The target was a response regulator receiver protein from Chthoniobacter, or possibly just one domain of it. Its sequence: MATSKILVVDDDPKLSRLVATILNRVGGYDVLEENRPFAALATARQFRPDLILLDVDMPGKDGGAISRELGDDALLSRVPVIFVTSLISKSEAGVHHGVRYLAKPVDPHLLLDTVRSLCPRFKPEPQLA

The binding site lay along a helix and a neighbouring loop and helix, with a hydrophobic centre and charged edges. The starting design was a three-helix minibinder of 63 residues: SREALFNILSEMFSAVLKDDDAEALELLEEFMEENEDEMSEEEKEIIEDLYDIFAEWVEEADQ

Predicted structure:
């Protein structure tokens, strides 16, 4: 069994660290933070995450643009993406128009539950075809 | 306890959203004082890691 990998993309280093600490220490995931939004695609290609948490409130390169780049990438197109945003309330979080959202301020229970629903803590080792 | 840990983490997210590092640090200090004898080793490590991180950020702001 290999540990599932999560990439956190958020230009706010305080928020990204708190999220990463929870997912790593409480969730048991292998977590990498990327605080430079325009580097997200390159970092994801190197890290090969099983799930991406993406803050859509970043100036200069919005989360929709990053999500489209990920969806067009042959390596990353099937990796689930959860958007983190201050533009919705906690009661509005979930799946809207096929997109998965978490509201700010982040609820640690909801964070872990949502991530676990898309990405088990451990994944099977790749099977030989 | 697990619920006490999640309650403090929720408060930390609120403090971060307000960009109030001093509040975040104060919350962690109060939590450690109130839960000193009840924390597991893993919970202690989590809280200590967060305390060290936020203390560094508060110290940088004062410089």
């Amino acid at each position: 069994m290999a540990t599932s990998k999560i990439l956190v993309v958020d230009d706010d280093p305080k928020l990204s660290r708190l999220v990463a600490t929870i997912l790593n220490r409480v969730g048991g995931y292998d977590v990498l933070e990327e605080n430079r939004p325009f580097a997200a695609l390159a970092t994801a290609r190197q890290f090969r995450p099983d799930l991406i948490l993406l803050d859509v409130d970043m100036p200069g390169k919005d989360g929709g643009a990053i999500s489209r780049e990920l969806g067009d990438d042959a390596l990353l197109s099937r990796v689930p993406v959860i958007f983190v945003t201050s533009l919705i309330s906690k009661s509005e979080a979930g799946v809207h128009h096929g997109v998965r959202y978490l509201a700010k301020p982040v609820d640690p229970h909801l964070l872990l539950d949502t991530v676990r629903s898309l990405c088990p803590r451990f994944k099977p080792e790749p099977q030989l075809a | 306890s697990r619920e006490a840990l999640f309650n403090i983490l929720s408060e930390m997210f609120s403090a971060v959203l307000k960009d109030d590092d001093a509040e975040a640090l104060e919350l962690l200090e109060e939590f450690m004082e109130e839960n000193e004898d009840e924390m597991s080793e893993e919970e202690k490590e989590i809280i200590e890691d967060l305390y060290d991180i936020f203390a560094e950020w508060v110290e940088e702001a004062d410089q």

Nothing here was measured; all structures and effects on binding were computed. The binder's first helix set Phe13 among the target's Leu15, Leu18, Val19, Ile22, Val106 and Pro108. On either side, acidic binder residues paired with the target's Lys14 and Arg25.

The first trial changed the binder's glutamate 45 to aspartate, and predicted affinity stayed about the same. Glu45 had formed a salt bridge with the target's Arg25, which the shorter aspartate only grazed. The binder's Asp49 also paired with that arginine, perhaps cushioning the loss. The starting design was kept.

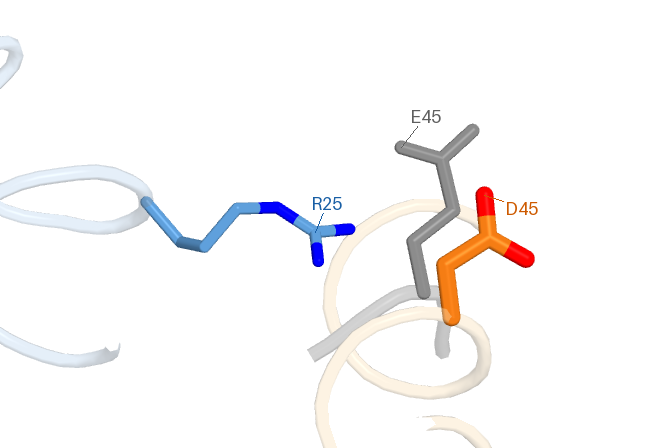
Glutamate 45 to aspartate beside Arg25, with the old side chain in gray, the new one in orange and the target in blue. Throughout, dashed lines are the polar contacts of just the one model drawn; the discussion ignores those that don't recur across predictions.

Trial 2, glutamate 3 to aspartate, made little difference to predicted binding and was set aside. Neither side chain, near the start of the first helix, made lasting contact with the target.

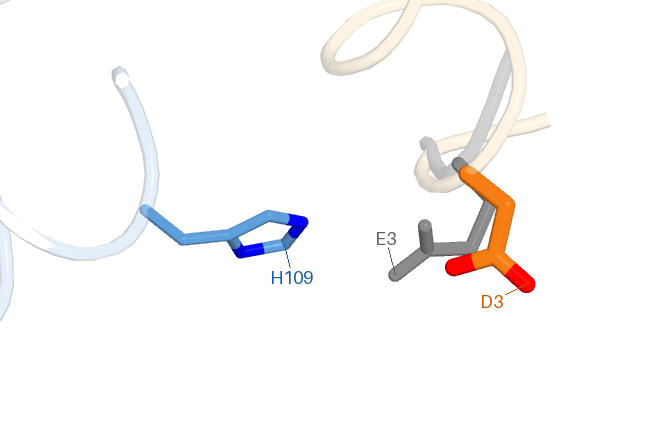
Glutamate 3 to aspartate, with the target's His109.

Trial 3 combined methionine 12 to leucine, phenylalanine 13 to proline, leucine 28 to tyrosine and tryptophan 57 to valine. The result was a far poorer predicted binder, with no reliable placement on the target. Met12 had rested on the target's Leu18 and Trp57 on its Pro13 and Lys14, while Leu28 lay outside the interface. Proline both removed the central ring and tends to break helices, making it a likely, though unisolated, cause.

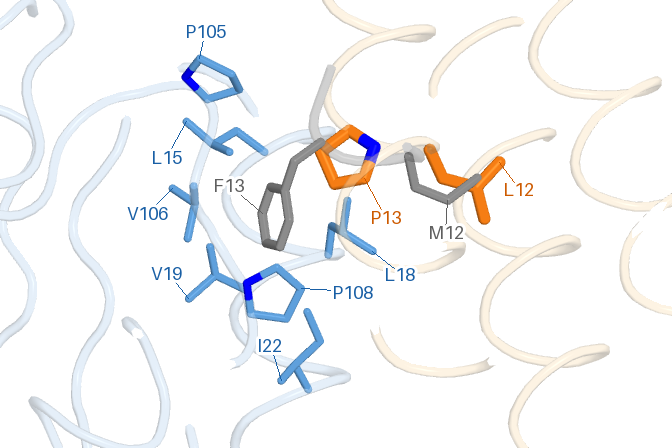
Phenylalanine 13 to proline and methionine 12 to leucine, overlaid on the earlier pose near the target's Leu15, Leu18 and Ile22.

In trial 4, arginine 2 to valine left predicted affinity essentially unchanged and was not kept. The arginine had only brushed the target's Val26, and valine made no consistent contact, so little seemed to be at stake.

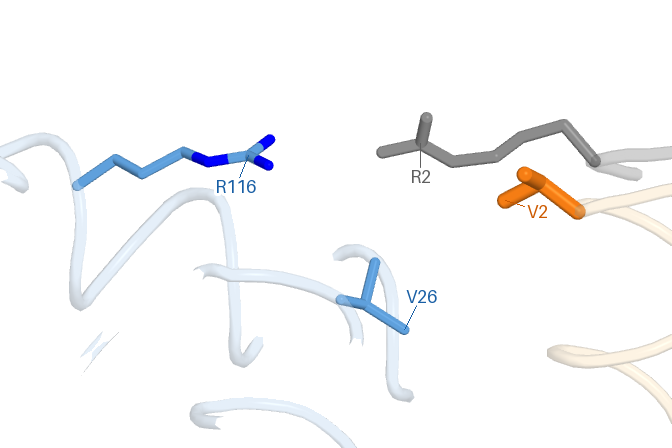
Arginine 2 to valine, with the target's Val26 and Arg116.

Serine 10 to alanine, in trial 5, gave a comparable predicted binder, and the starting design stayed. Both small side chains sat against the target's Pro108, suggesting that the hydroxyl added little.

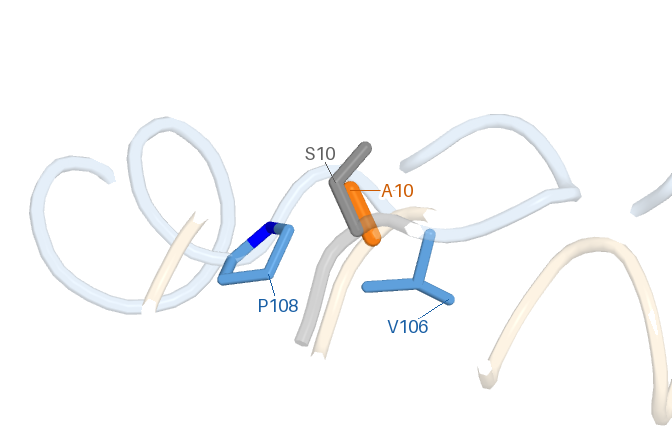
Serine 10 to alanine, near the target's Val106 and Pro108.

Trial 6 changed isoleucine 53 to phenylalanine, and predicted affinity increased. From the third helix, isoleucine had reached only the target's Arg17, whereas the ring also covered Pro13 and Lys14. Lysine and arginine have long hydrocarbon stems, which plausibly suited a flat ring. The binder's Val16 and Phe54 also gained contact with the target's Leu18, while its Leu9 lost Pro108. This became the best design so far.

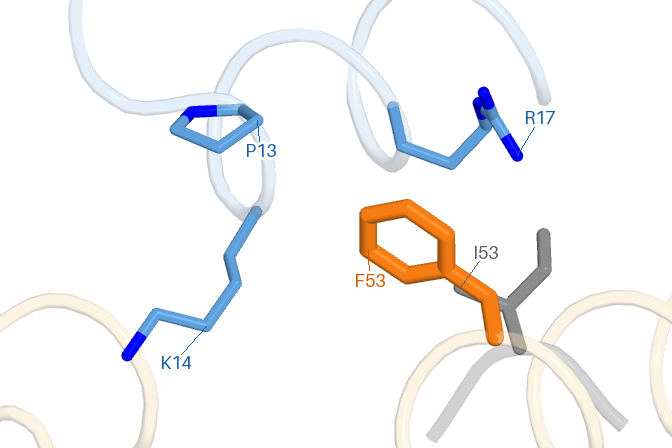
Isoleucine 53 to phenylalanine, by the target's Pro13, Lys14 and Arg17.

With isoleucine 46 to valine and leucine 50 to asparagine, in trial 7, predicted affinity decreased sharply. Valine preserved the contact with the target's Arg25. Leu50 had packed against the target's Leu18 and Thr21, but asparagine offered just a hydrogen bond to Thr21, probably a poor exchange for hydrophobic cover.

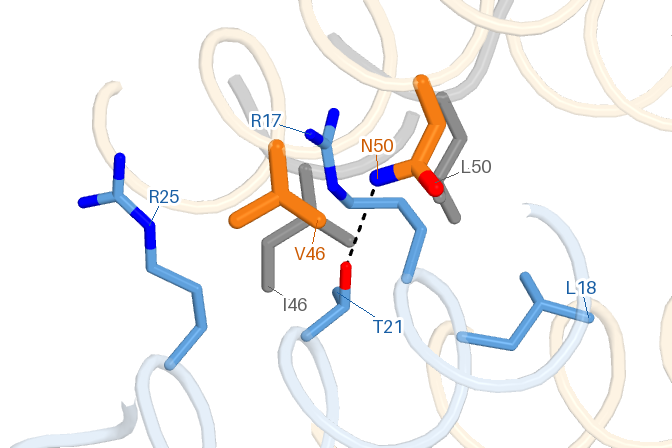
Leucine 50 to asparagine and isoleucine 46 to valine, with the target's Leu18, Thr21 and Arg25.

Trial 8 paired leucine 5 to alanine with leucine 9 to glutamine, producing a much poorer predicted binder. Leu9 had lain against the target's Ile22, and Leu5 had just reached its Val26. The variant found no convincing binding position, perhaps because this greasy patch now faced one small and one polar side chain.

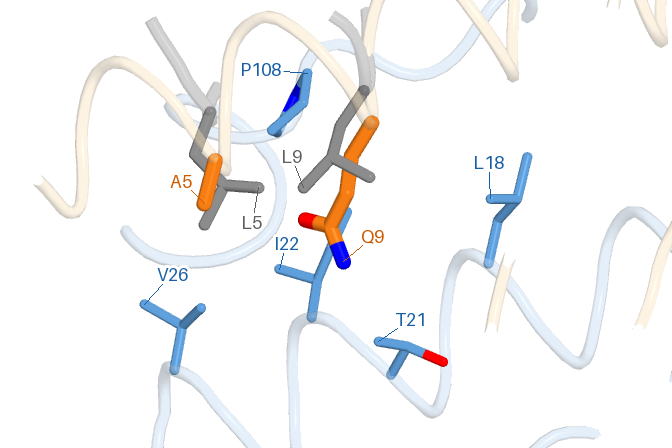
Leucine 9 to glutamine and leucine 5 to alanine, superimposed on the earlier pose near the target's Ile22 and Val26.

Predicted affinity held steady in trial 9, aspartate 49 to glutamate. The longer acid retained the salt bridge to the target's Arg25 and added a hydrogen bond to Thr21. That extra bond brought no evident gain, and the mutation was not adopted.

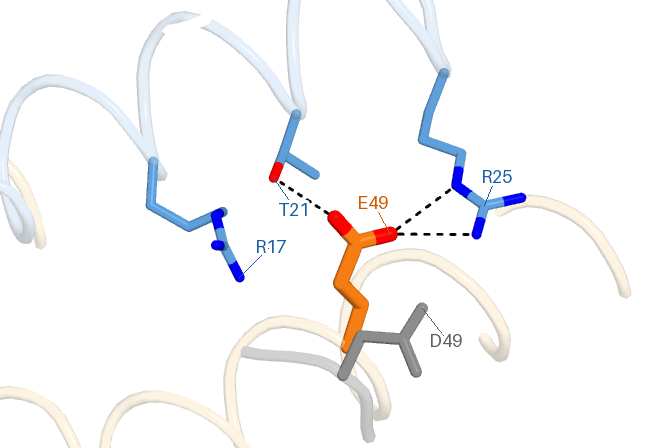
Aspartate 49 to glutamate, with the target's Thr21 and Arg25.

Trial 10, phenylalanine 53 to glutamate, yielded a similar predicted binder. The ring's contacts with the target's Pro13 and Lys14 disappeared, but glutamate lay along Arg17 and formed a salt bridge with it. Charge pairing apparently could stand in for broader packing here. Phe53 remained in the best design so far.

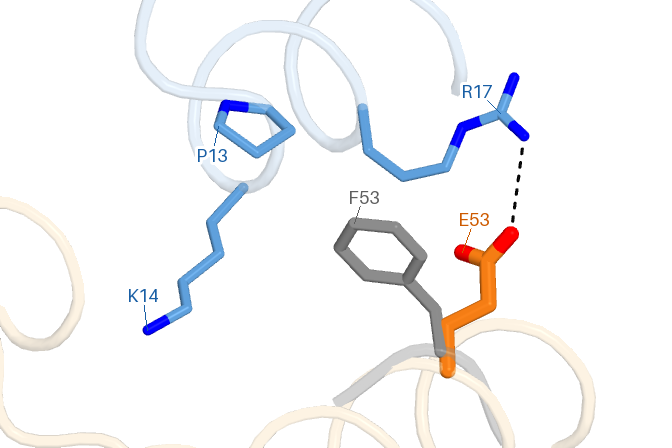
Phenylalanine 53 to glutamate, beside the target's Pro13, Lys14 and Arg17.

Trial 11 made aspartate 49 to asparagine and leucine 50 to methionine, and predicted affinity fell steeply. No dependable complex emerged. The mutations removed a charge facing the target's Arg25 and put a more flexible chain where leucine had met Leu18 and Thr21; either might have been responsible.

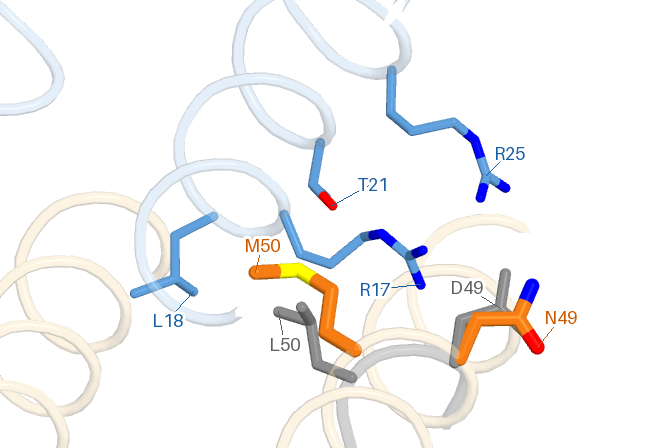
Leucine 50 to methionine and aspartate 49 to asparagine, laid over the earlier pose by the target's Leu18, Thr21 and Arg25.

Leucine 5 to phenylalanine and tryptophan 57 to valine together made a better predicted binder in trial 12. Phe5 settled onto the target's Val26, which leucine had hardly reached, as the binder's Phe6 let go of it and Leu9 regained the target's Pro108. Val57 kept contact with the target's Lys14 but not Pro13. Fuller coverage of Val26 may have helped, though neither mutation was tested alone. Both were carried forward.

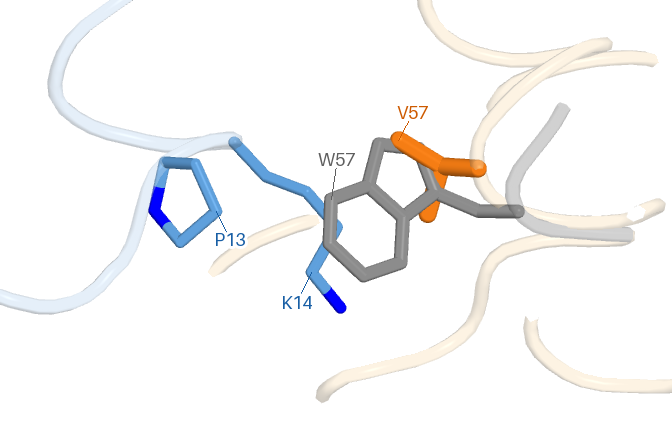
Tryptophan 57 to valine, near the target's Pro13 and Lys14.

Trial 13 introduced phenylalanine 6 to glutamate, phenylalanine 13 to tyrosine, glutamate 45 to phenylalanine and phenylalanine 53 to tyrosine. Predicted affinity decreased greatly. Glu6 largely gave up the packing against the target's Pro108, His109 and Leu112. Tyr13 brought a hydroxyl into the hydrophobic centre and lost Ile22 and Pro108, while Tyr53 lost Pro13. Both salt bridges to the target's Arg25 vanished too, so the damage could have been shared.

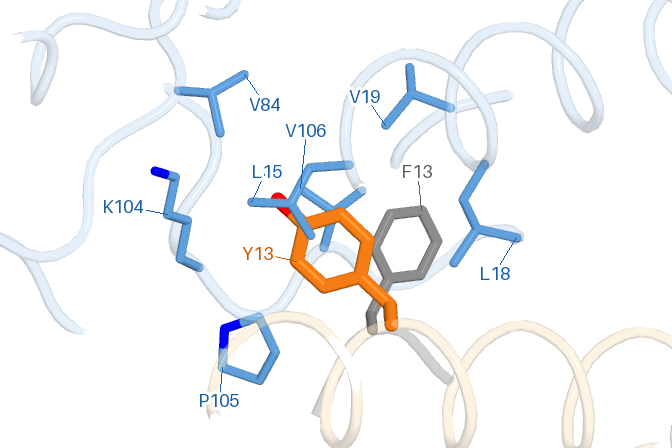
Phenylalanine 13 to tyrosine, among the target's Leu15, Leu18, Val19 and Val106.

In trial 14 came leucine 9 to tryptophan, methionine 12 to valine, phenylalanine 13 to leucine and phenylalanine 53 to leucine. This was a far poorer predicted binder, which could not be placed with confidence. Every side chain remained hydrophobic, so shape seemed to matter: tryptophan may have crowded the target's Ile22, while the smaller residues may have left gaps around its Leu18.

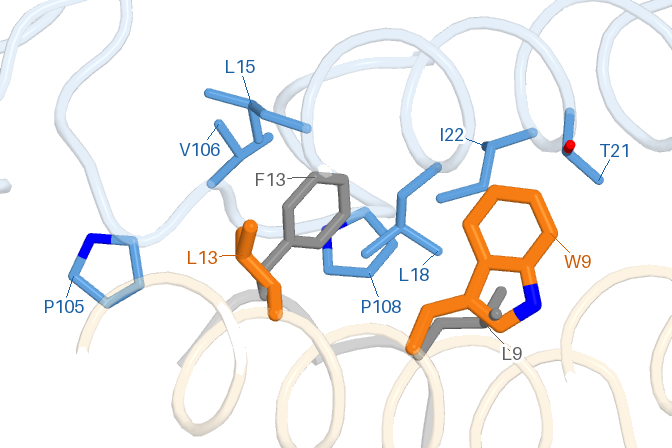
Phenylalanine 13 to leucine and leucine 9 to tryptophan, overlaid on the earlier pose near the target's Leu18, Ile22 and Pro108.

Trial 15 brought arginine 2 to serine, serine 14 to glutamate, leucine 17 to asparagine and aspartate 49 to glutamate, and predicted affinity rose. Glu14 rested on the target's Pro105, which serine had scarcely touched. Asn17 kept Pro105 but lost Lys104, Glu49 still paired with Arg25, and Ser2 stayed clear of the target. Polar residues may have suited the rim, and a more negative binder this basic site, but the contacts singled out no cause. All four entered the best design so far.

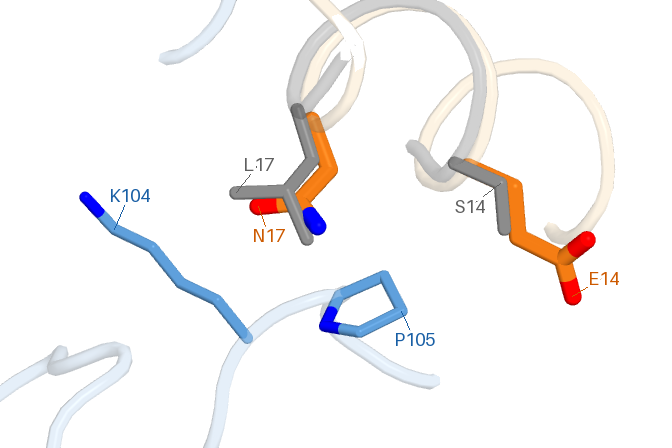
Leucine 17 to asparagine and serine 14 to glutamate, by the target's Lys104 and Pro105.

Aspartate 19 to lysine and phenylalanine 53 to leucine, in trial 16, lowered predicted affinity substantially. In the binder's loop, Lys19 traded the salt bridge with the target's Lys14 for one with Asp12. Leu53 kept Arg17 but lost Lys14. Two partners of that lysine thus went at once, with a like charge placed nearby, which probably outweighed the new pairing.

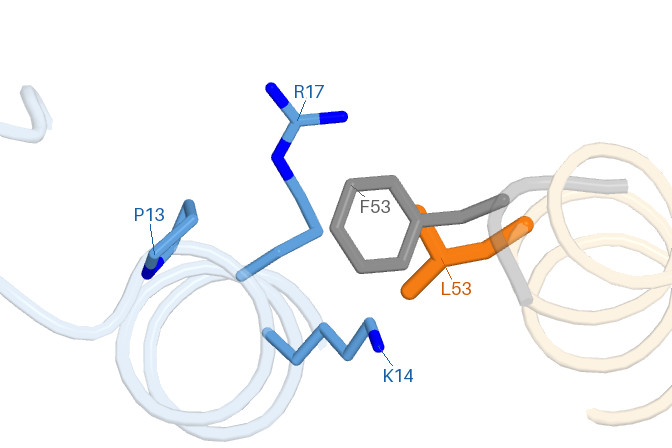
Phenylalanine 53 to leucine, with the target's Pro13, Lys14 and Arg17.

Trial 17, glutamate 36 to glycine, hardly moved predicted affinity and was not retained. This second-helix position had no regular contact with the target before or after.

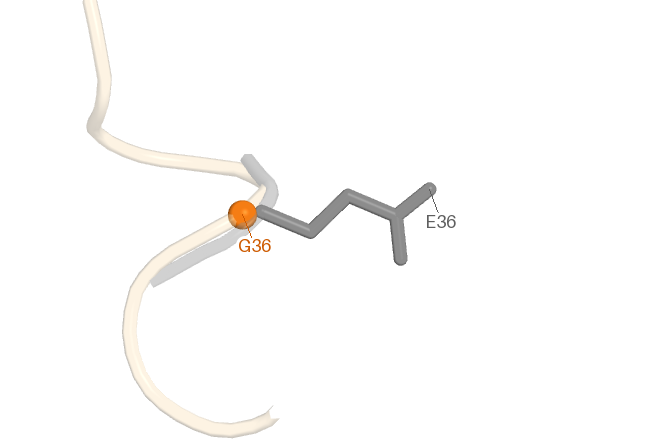
Glutamate 36 to glycine, with no target residue close enough to show.

Trial 18 joined serine 10 to isoleucine, phenylalanine 13 to isoleucine, asparagine 17 to aspartate and glutamate 45 to glutamine. A much poorer predicted binder resulted. Ile10 still met the target's Pro108, but Ile13 no longer reached Leu15, Val19 or Ile22. Asp17 left Pro105, and Gln45 reduced the salt bridge with Arg25 to a hydrogen bond. An underfilled centre was a plausible cause, though not a separable one.

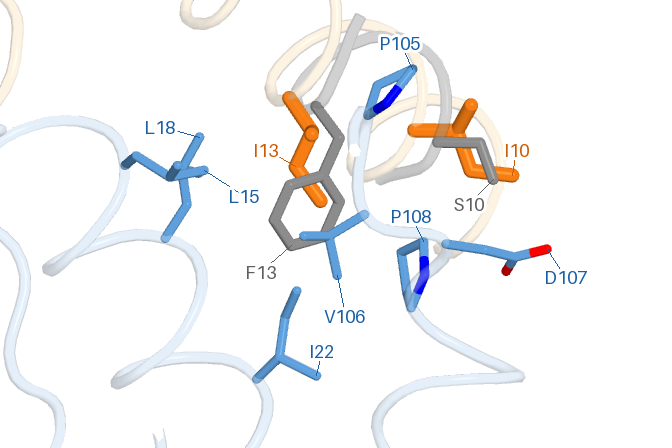
Phenylalanine 13 to isoleucine and serine 10 to isoleucine, near the target's Leu15, Ile22 and Pro108.

Trial 19 changed glutamate 11 to glutamine, with no appreciable effect on predicted affinity. Neither residue engaged the target steadily, and the glutamate stayed.

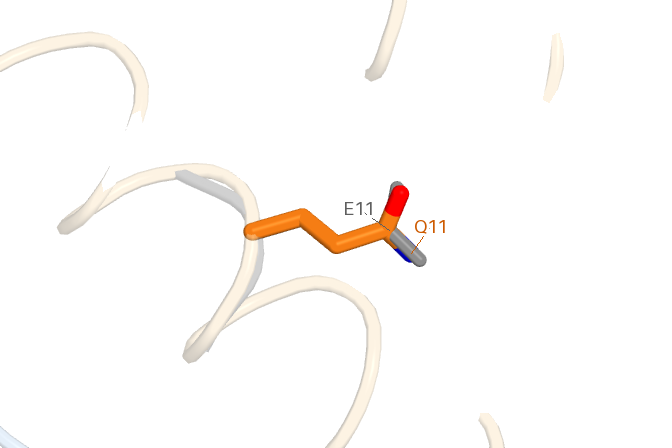
Glutamate 11 to glutamine, with no target residue near enough to draw.

The best design overall was therefore that of trial 15, a far better predicted binder than the start, with a confidently modelled interface. It carried Ser2, Phe5, Glu14, Asn17, Glu49, Phe53 and Val57: SSEAFFNILSEMFEAVNKDDDAEALELLEEFMEENEDEMSEEEKEIIEELYDFFAEVVEEADQ

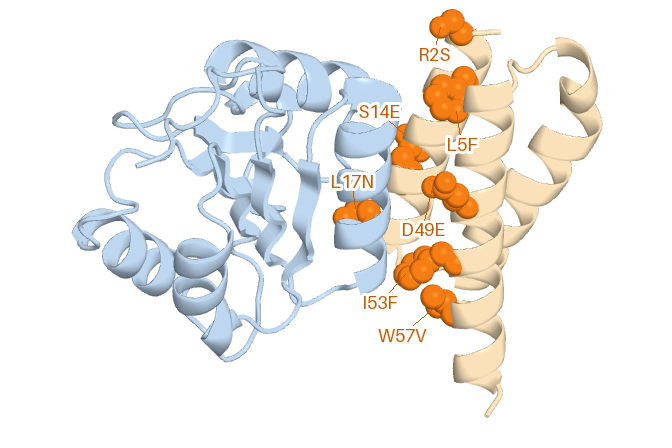
The final complex, with the target in pale blue, the binder in pale orange and the changed side chains as orange spheres.

So what did this target want? The predictions favored a closely fitted hydrophobic core, with the binder's Phe13 at its centre, Leu9 on the target's Ile22, Met12 and Leu50 on its Leu18, Phe6 by its Pro108 and Leu112, and Phe5 on its Val26. Every variant replacing Phe13, Leu9 or Leu50 fared much worse, although always alongside other mutations.

Around that core, the predictions favored acids: binder positions 19 and 21 facing the target's Lys14, and 45 and 49 facing its Arg25. Position 53 took either phenylalanine or glutamate against the target's Arg17, while small residues sufficed at 10 and 57. They argued against polar groups, proline or poorly matched shapes in the core, and against neutralizing or reversing the acids around it.